# Reading mutations in a minibinder for lipoate–protein ligase

The target is lipoate–protein ligase from a Desulfurococcaceae archaeon.

Target sequence: MSEALIICDEKKRVGGKIVKVCVKLRDDLVERVMISGDFFVDPAEKFEELLQELSCMRIRKDEVVTVVAELLKKKELEFSGVTTEDILEVLNKILQ

Starting binder: SKEREEAIKRLEKWAEKNGYEVSVSPNGEFIYVFKKNERKKKYFFDLDILQRFLEKVEKEENQ

Backbone model:
Amino acid sequence: MSEALIICDEKKRVGGKIVKVCVKLRDDLVERVMISGDFFVDPAEKFEELLQELSCMRIRKDEVVTVVAELLKKKELEFSGVTTEDILEVLNKILQ
Amino acid sequence: SKEREEAIKRLEKWAEKNGYEVSVSPNGEFIYVFKKNERKKKYFFDLDILQRFLEKVEKEENQ
């Protein structure tokens, strides 16, 4: 059984806002995506649901950005300080 | 961990002064910062990010 790696990256915006994304990766499968940072999100309950859905996955690394983008859109989340595009940009950088 | 507990206490002190509430998820993994009656919340998962936030806001209080 191969060991999983945790790979993290972040983006800092003007004004000190930060989004950090971590990925738990085993071979070419993403098992978890973690999103944290210095930002507000609304509605909070939908973001909590997203984080739970991202906590146990088996998605190919070349497909995970698309999957996370669809989940973010489905939850109809609004961020302050960062954007959905910032989150996806960081995720894509981790997986290149 | 002890460092995380200390950082949460610092966050709670800052939050009380600034009209925010702090809550920790049941499994201890997430820390939420929010204002009563507002839907939006700020989340911290990573201790490093939380500590950087605290350093920033505590510096602002001293100016």

All structures here are modeled, and every statement about binding is a prediction from the modeled interface, not a measurement.

## 1. Position 24

Problem: What follows from V to I at position 24, in the binder's first strand?

Solution: Predicted binding is stronger, and this candidate becomes the parent, the design on which further mutations are made. Neither side chain keeps a steady hold on the target, so the contacts do not explain the gain.

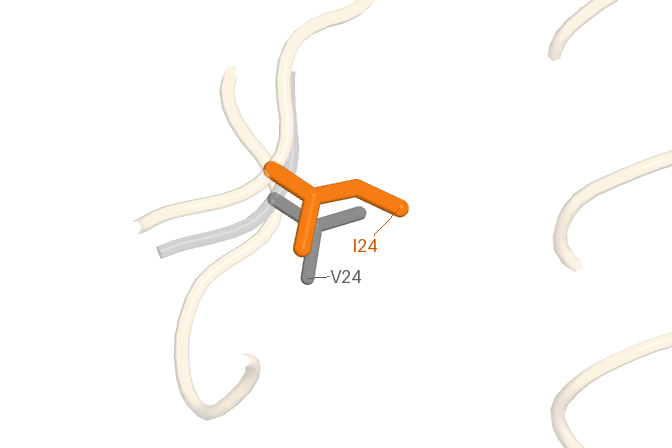
V to I at position 24, with the old side chain gray and the new one orange; target residues, blue in close-ups, are too distant to appear. Dashes in these pictures mark polar contacts in a single prediction; the discussion ignores those that don't recur across predictions.

## 2. Positions 32 and 44

Problem: How does the binder fare with Y to K at position 32 and F to R at position 44, in its second and third strands?

Solution: Predicted binding is far weaker, so the parent stays. In the parent, Y32 hydrogen-bonds to target E48 and F44 grazes target G37. The candidate cannot be placed reliably on the target, and neither mutation can be singled out.

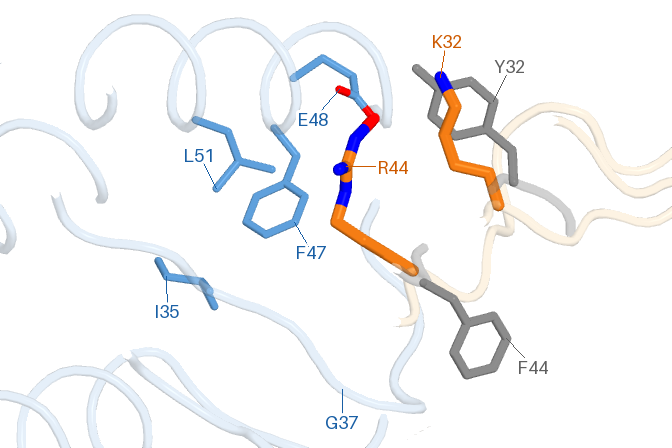
Y to K at position 32 and F to R at position 44, with target I35, G37, F47, E48 and L51.

## 3. Position 42

Problem: What does K to M at position 42, in the third strand, do?

Solution: It is expected to enhance affinity and is carried forward. Lysine forms a salt bridge with target D38 but sits near the like charge of target K17. Methionine packs against target D38, F39 and F40, and binder F44 now rests on D38. Better packing and relief from repulsion probably outweigh the lost bridge.

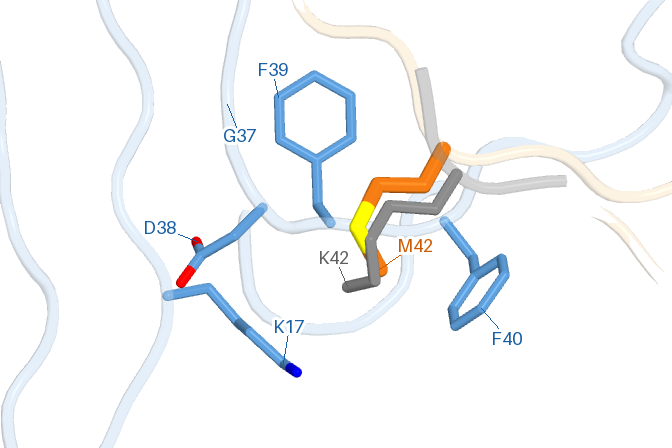
K to M at position 42, with target K17, D38, F39 and F40.

## 4. Positions 23 and 43

Problem: What about S to E at position 23, in the first strand, with Y to F at position 43, in the third?

Solution: Predicted binding strengthens, and both mutations join the parent. Position 23 has no lasting target contact either way. Y43 hydrogen-bonds to target G37, A44 and E48; F43 gives these up, keeps packing on target V41 and F47, and reaches L51. A nonpolar ring may suit that hydrophobic patch, though the pairing leaves the credit uncertain.

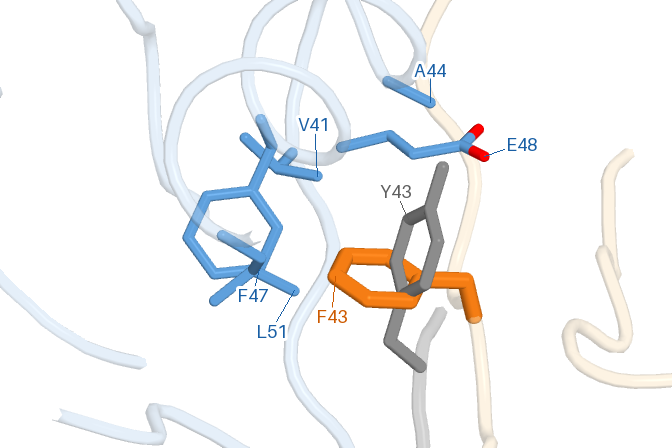
Y to F at position 43, with target V41, A44, F47, E48 and L51.

## 5. Position 42

Problem: How does M to Y at position 42 compare with the parent?

Solution: Affinity is expected to drop sharply, so methionine remains. Where it packs against target D38 and F40, tyrosine only brushes F39 and F40. Binder Y20 also loses target F40, and binder F53 loses D38. The rigid ring probably fits poorly where a flexible chain can settle.

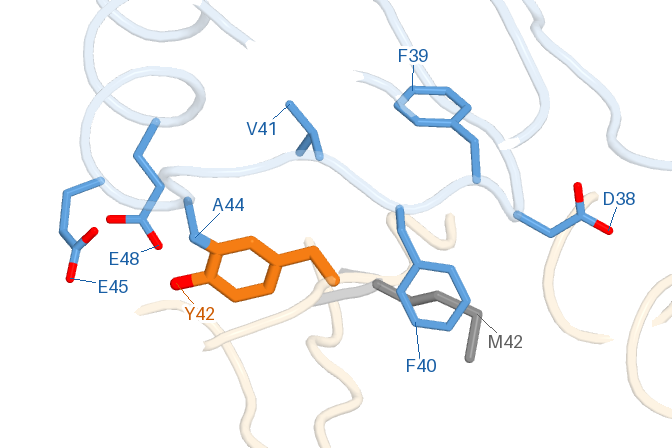
M to Y at position 42, with target D38, F39, F40 and V41.

## 6. Position 42

Problem: In the present parent, what is the effect of M to K at position 42?

Solution: Predicted binding is much weaker, and the reversal is discarded. The salt bridge to target D38 returns, but so does the like charge near target K17, and binder F44 loses its packing on D38. This supports the reading that the site prefers an uncharged chain.

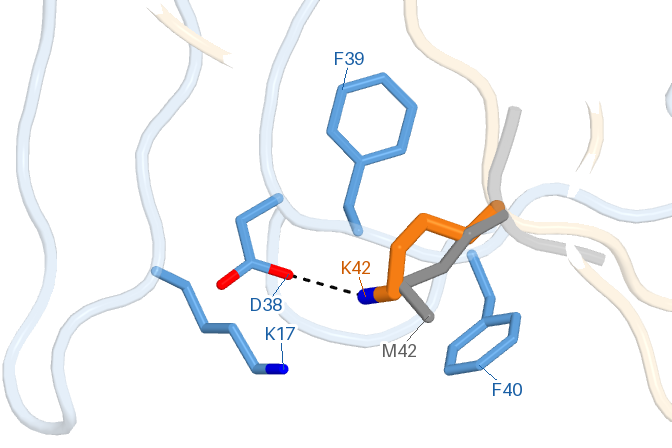
M to K at position 42, with target K17, D38, F39 and F40.

## 7. Position 44

Problem: What happens with F to L at position 44, in the third strand?

Solution: This mutation is expected to reduce affinity and is not kept. Phenylalanine lies against target D38, whereas leucine makes only glancing contact with G37 and D38. Both are hydrophobic, so the ring's reach and flat face probably matter.

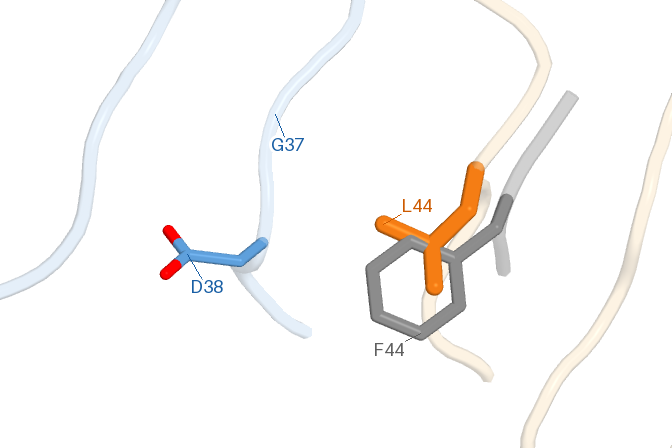
F to L at position 44, with target G37 and D38.

## 8. Position 32

Problem: Where does Y to H at position 32, in the second strand, leave the binder?

Solution: Predicted binding is weaker, and the parent is unchanged. Tyrosine packs on target A44 and hydrogen-bonds to target E48, which the shorter histidine scarcely reaches. Binder F43 and F45 gain backbone hydrogen bonds, yet the candidate loses overall. Histidine may bring a polar ring to the interface without a good partner.

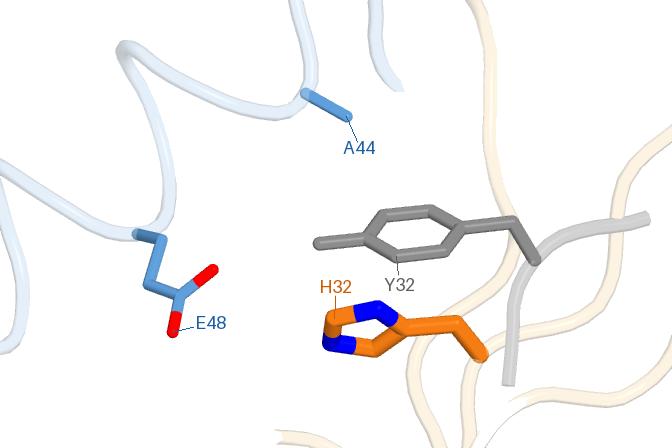
Y to H at position 32, with target A44 and E48.

## 9. Positions 46, 52 and 56

Problem: What comes of D to M at loop position 46, together with R to M at position 52 and K to L at position 56 in the second helix?

Solution: Predicted binding is far weaker, and all three are dropped. In the parent, these residues form salt bridges with target K20, E10 and D38, respectively. The candidate has no dependable bound arrangement. Removing the charge pairs together may be too costly, but their separate shares are unknown.

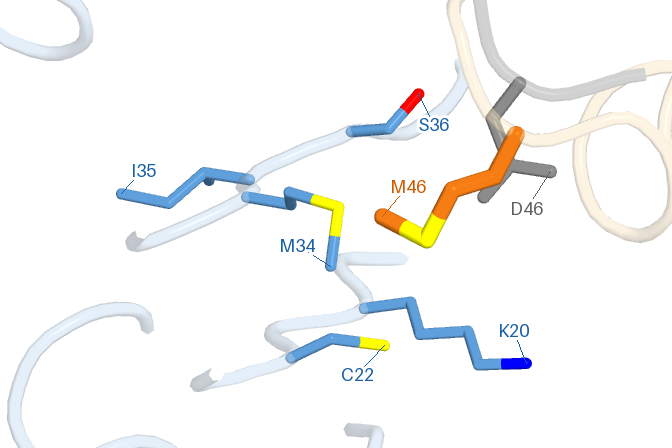
D to M at position 46, with target K20, C22, M34 and S36.

## 10. Position 44

Problem: How does the interface respond to F to K at position 44?

Solution: A large loss of affinity is predicted, so phenylalanine stays. Lysine forms no salt bridge with target D38, where the ring had packed. Instead it lies against target L51, with a backbone hydrogen bond to G37, while binder F45 loses target M34 and S36. Losing the ring seems to unsettle the neighboring packing.

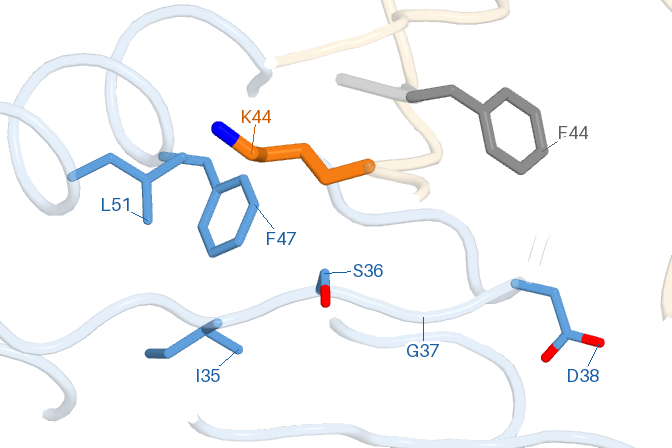
F to K at position 44, with target S36, G37, D38 and L51.

## 11. Position 53

Problem: What does F to L at position 53, in the second helix, change?

Solution: Predicted binding weakens, and the mutation is set aside. F53 packs on target D38, but leucine hardly touches it, and binder K56 loses its salt bridge to the same residue. The larger ring may help seat the helix.

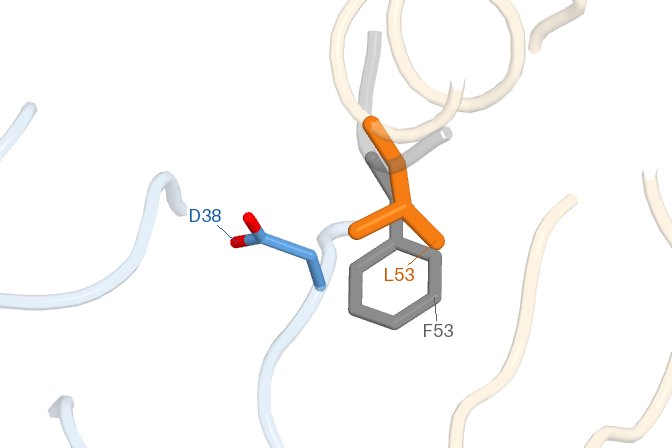
F to L at position 53, with target D38.

## 12. Positions 44 and 45

Problem: What results from F to Q at position 44 with F to L at position 45, in the adjoining loop?

Solution: The pair is expected to reduce affinity greatly and is not adopted. Glutamine only skims target G37 and D38. L45 keeps target M34, I35 and S36 but loses L51. The other replacements of F44 make glutamine a suspect, although this candidate cannot separate the two mutations.

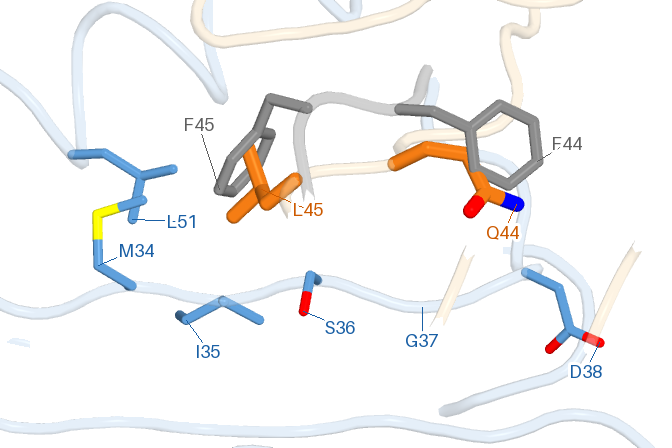
F to Q at position 44 and F to L at position 45, with target M34, S36, G37, D38 and L51.

## 13. Position 52

Problem: What is the consequence of R to N at position 52, in the second helix?

Solution: Predicted binding is much weaker, so arginine is retained. Its salt bridge with target E10 disappears, and the short, neutral asparagine merely grazes target I18. New packing by binder R39 and I49 does not compensate, suggesting that this charge pair matters.

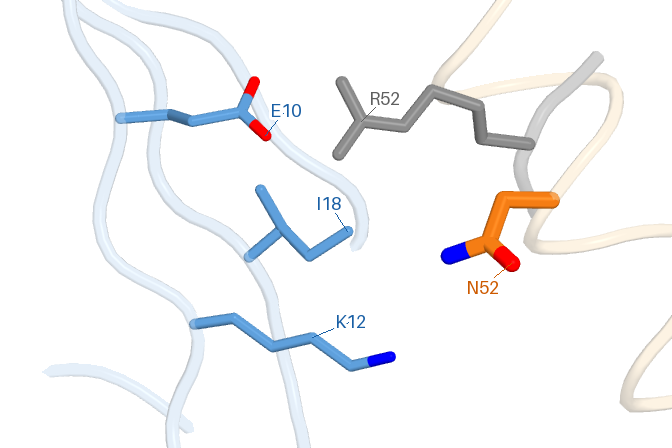
R to N at position 52, with target E10, K12 and I18.

## 14. Position 46

Problem: How does D to W at loop position 46 turn out?

Solution: It is expected to enhance affinity, making this candidate the parent. Aspartate has a salt bridge with target K20 and a hydrogen bond to S36. Tryptophan instead spreads across target K20, V21, C22, M34 and S36, while binder F43 and F45 gain backbone hydrogen bonds to S36. Covering this largely nonpolar strand surface appears to be worth more than the charge pair.

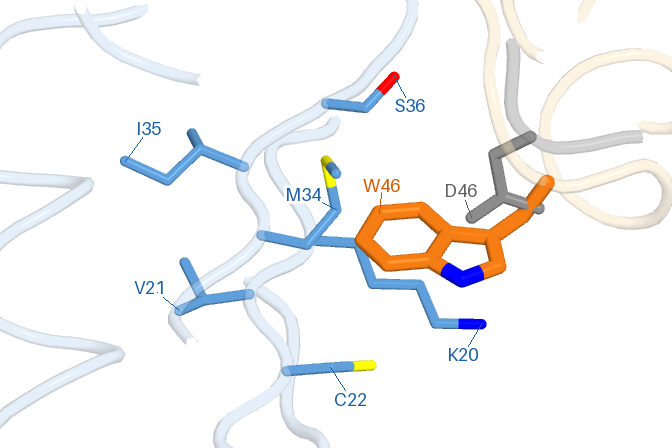
D to W at position 46, with target K20, V21, C22, M34 and S36.

## 15. Position 48

Problem: And D to W at position 48, in the second helix?

Solution: Predicted binding falls steeply, and aspartate stays. Tryptophan packs on target I18 and K20 but removes the salt bridge to K20, and binder F43 loses target A44 and E48. With position 46 now neutral, D48 may be needed as the partner for that lysine.

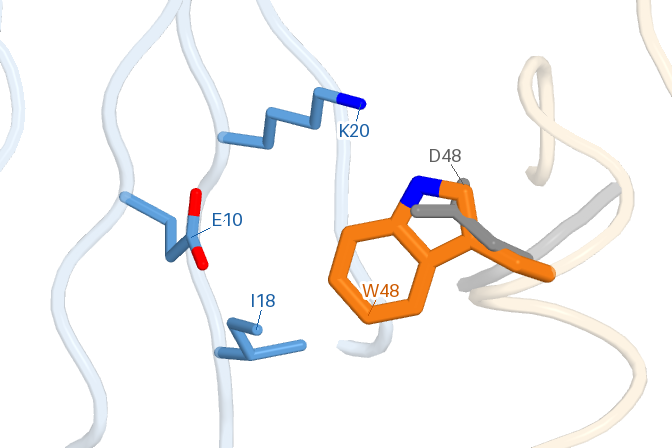
D to W at position 48, with target E10, I18 and K20.

## 16. Positions 17, 32 and 45

Problem: What follows from combining K to R at position 17, in the first helix, Y to A at position 32 and F to L at position 45?

Solution: Predicted binding is stronger, and all three are carried forward. Binder position 17 makes no steady target contact before or after, and A32 gives up the hydrogen bond to target E48. L45 preserves packing on target M34 and the backbone hydrogen bond to S36, adding packing on S36. Binder R39 gains a backbone hydrogen bond with target A44. No single mutation can take the credit, but Y32 is evidently dispensable in this combination.

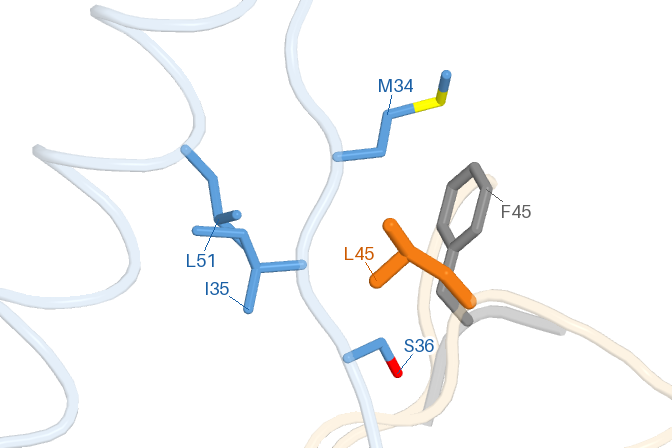
F to L at position 45, with target M34, I35, S36 and L51.

## 17. Position 42

Problem: What does M to A at position 42 do?

Solution: It is expected to reduce affinity greatly, and the parent stands. Methionine's packing on target D38, F39 and F40 gives way to just a backbone hydrogen bond with V41. The binder shifts, and its R39 loses the salt bridge to target D42. Alanine is probably too small to anchor the strand.

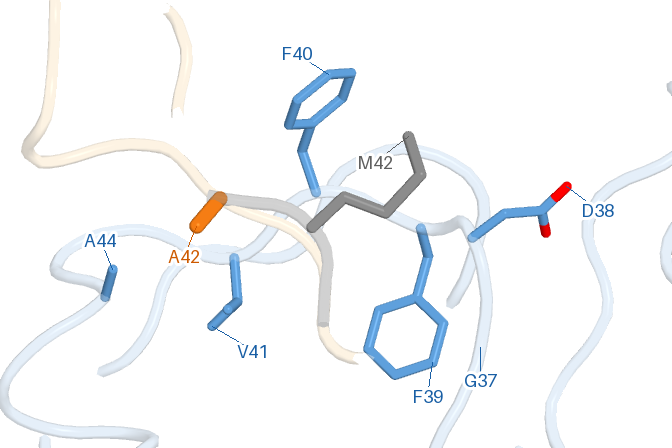
M to A at position 42, with target D38, F39, F40 and V41.

## What this target wants

The best design is candidate 16, with predicted binding far stronger than at the start and a confidently modeled interface.

Final binder: SKEREEAIKRLEKWAERNGYEVEISPNGEFIAVFKKNERKKMFFLWLDILQRFLEKVEKEENQ

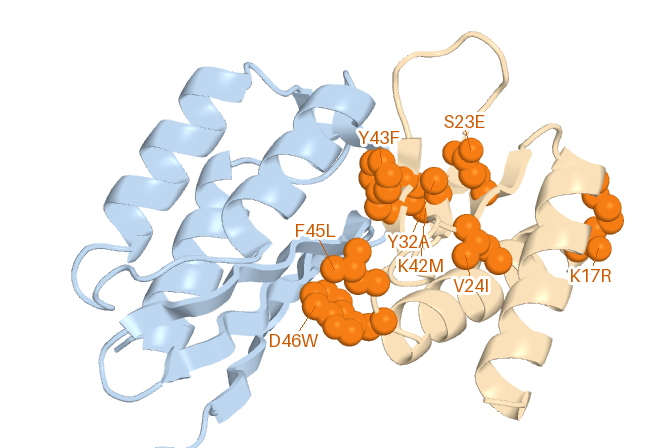
The final complex, with the target pale blue, the binder pale orange and side chains that differ from the start as orange spheres.

The predictions favor a binder whose third strand and following loop lie along target residues 34 to 44, held by backbone hydrogen bonds to S36, V41 and A44. Binder position 42 wants a long, flexible, uncharged side chain, methionine, against target D38, F39 and F40. Phenylalanine suits position 43, over target V41 and F47, and positions 44 and 53, against target D38. Leucine is accommodated at position 45, and position 46 favors a broad tryptophan ring over target K20, C22 and M34.

Around this core, the predictions favor keeping binder R52 paired with target E10 and binder D48 with target K20. They argue against lysine, tyrosine or alanine at position 42, histidine at 32, giving up the rings at 44 or 53, and stripping several salt bridges at once.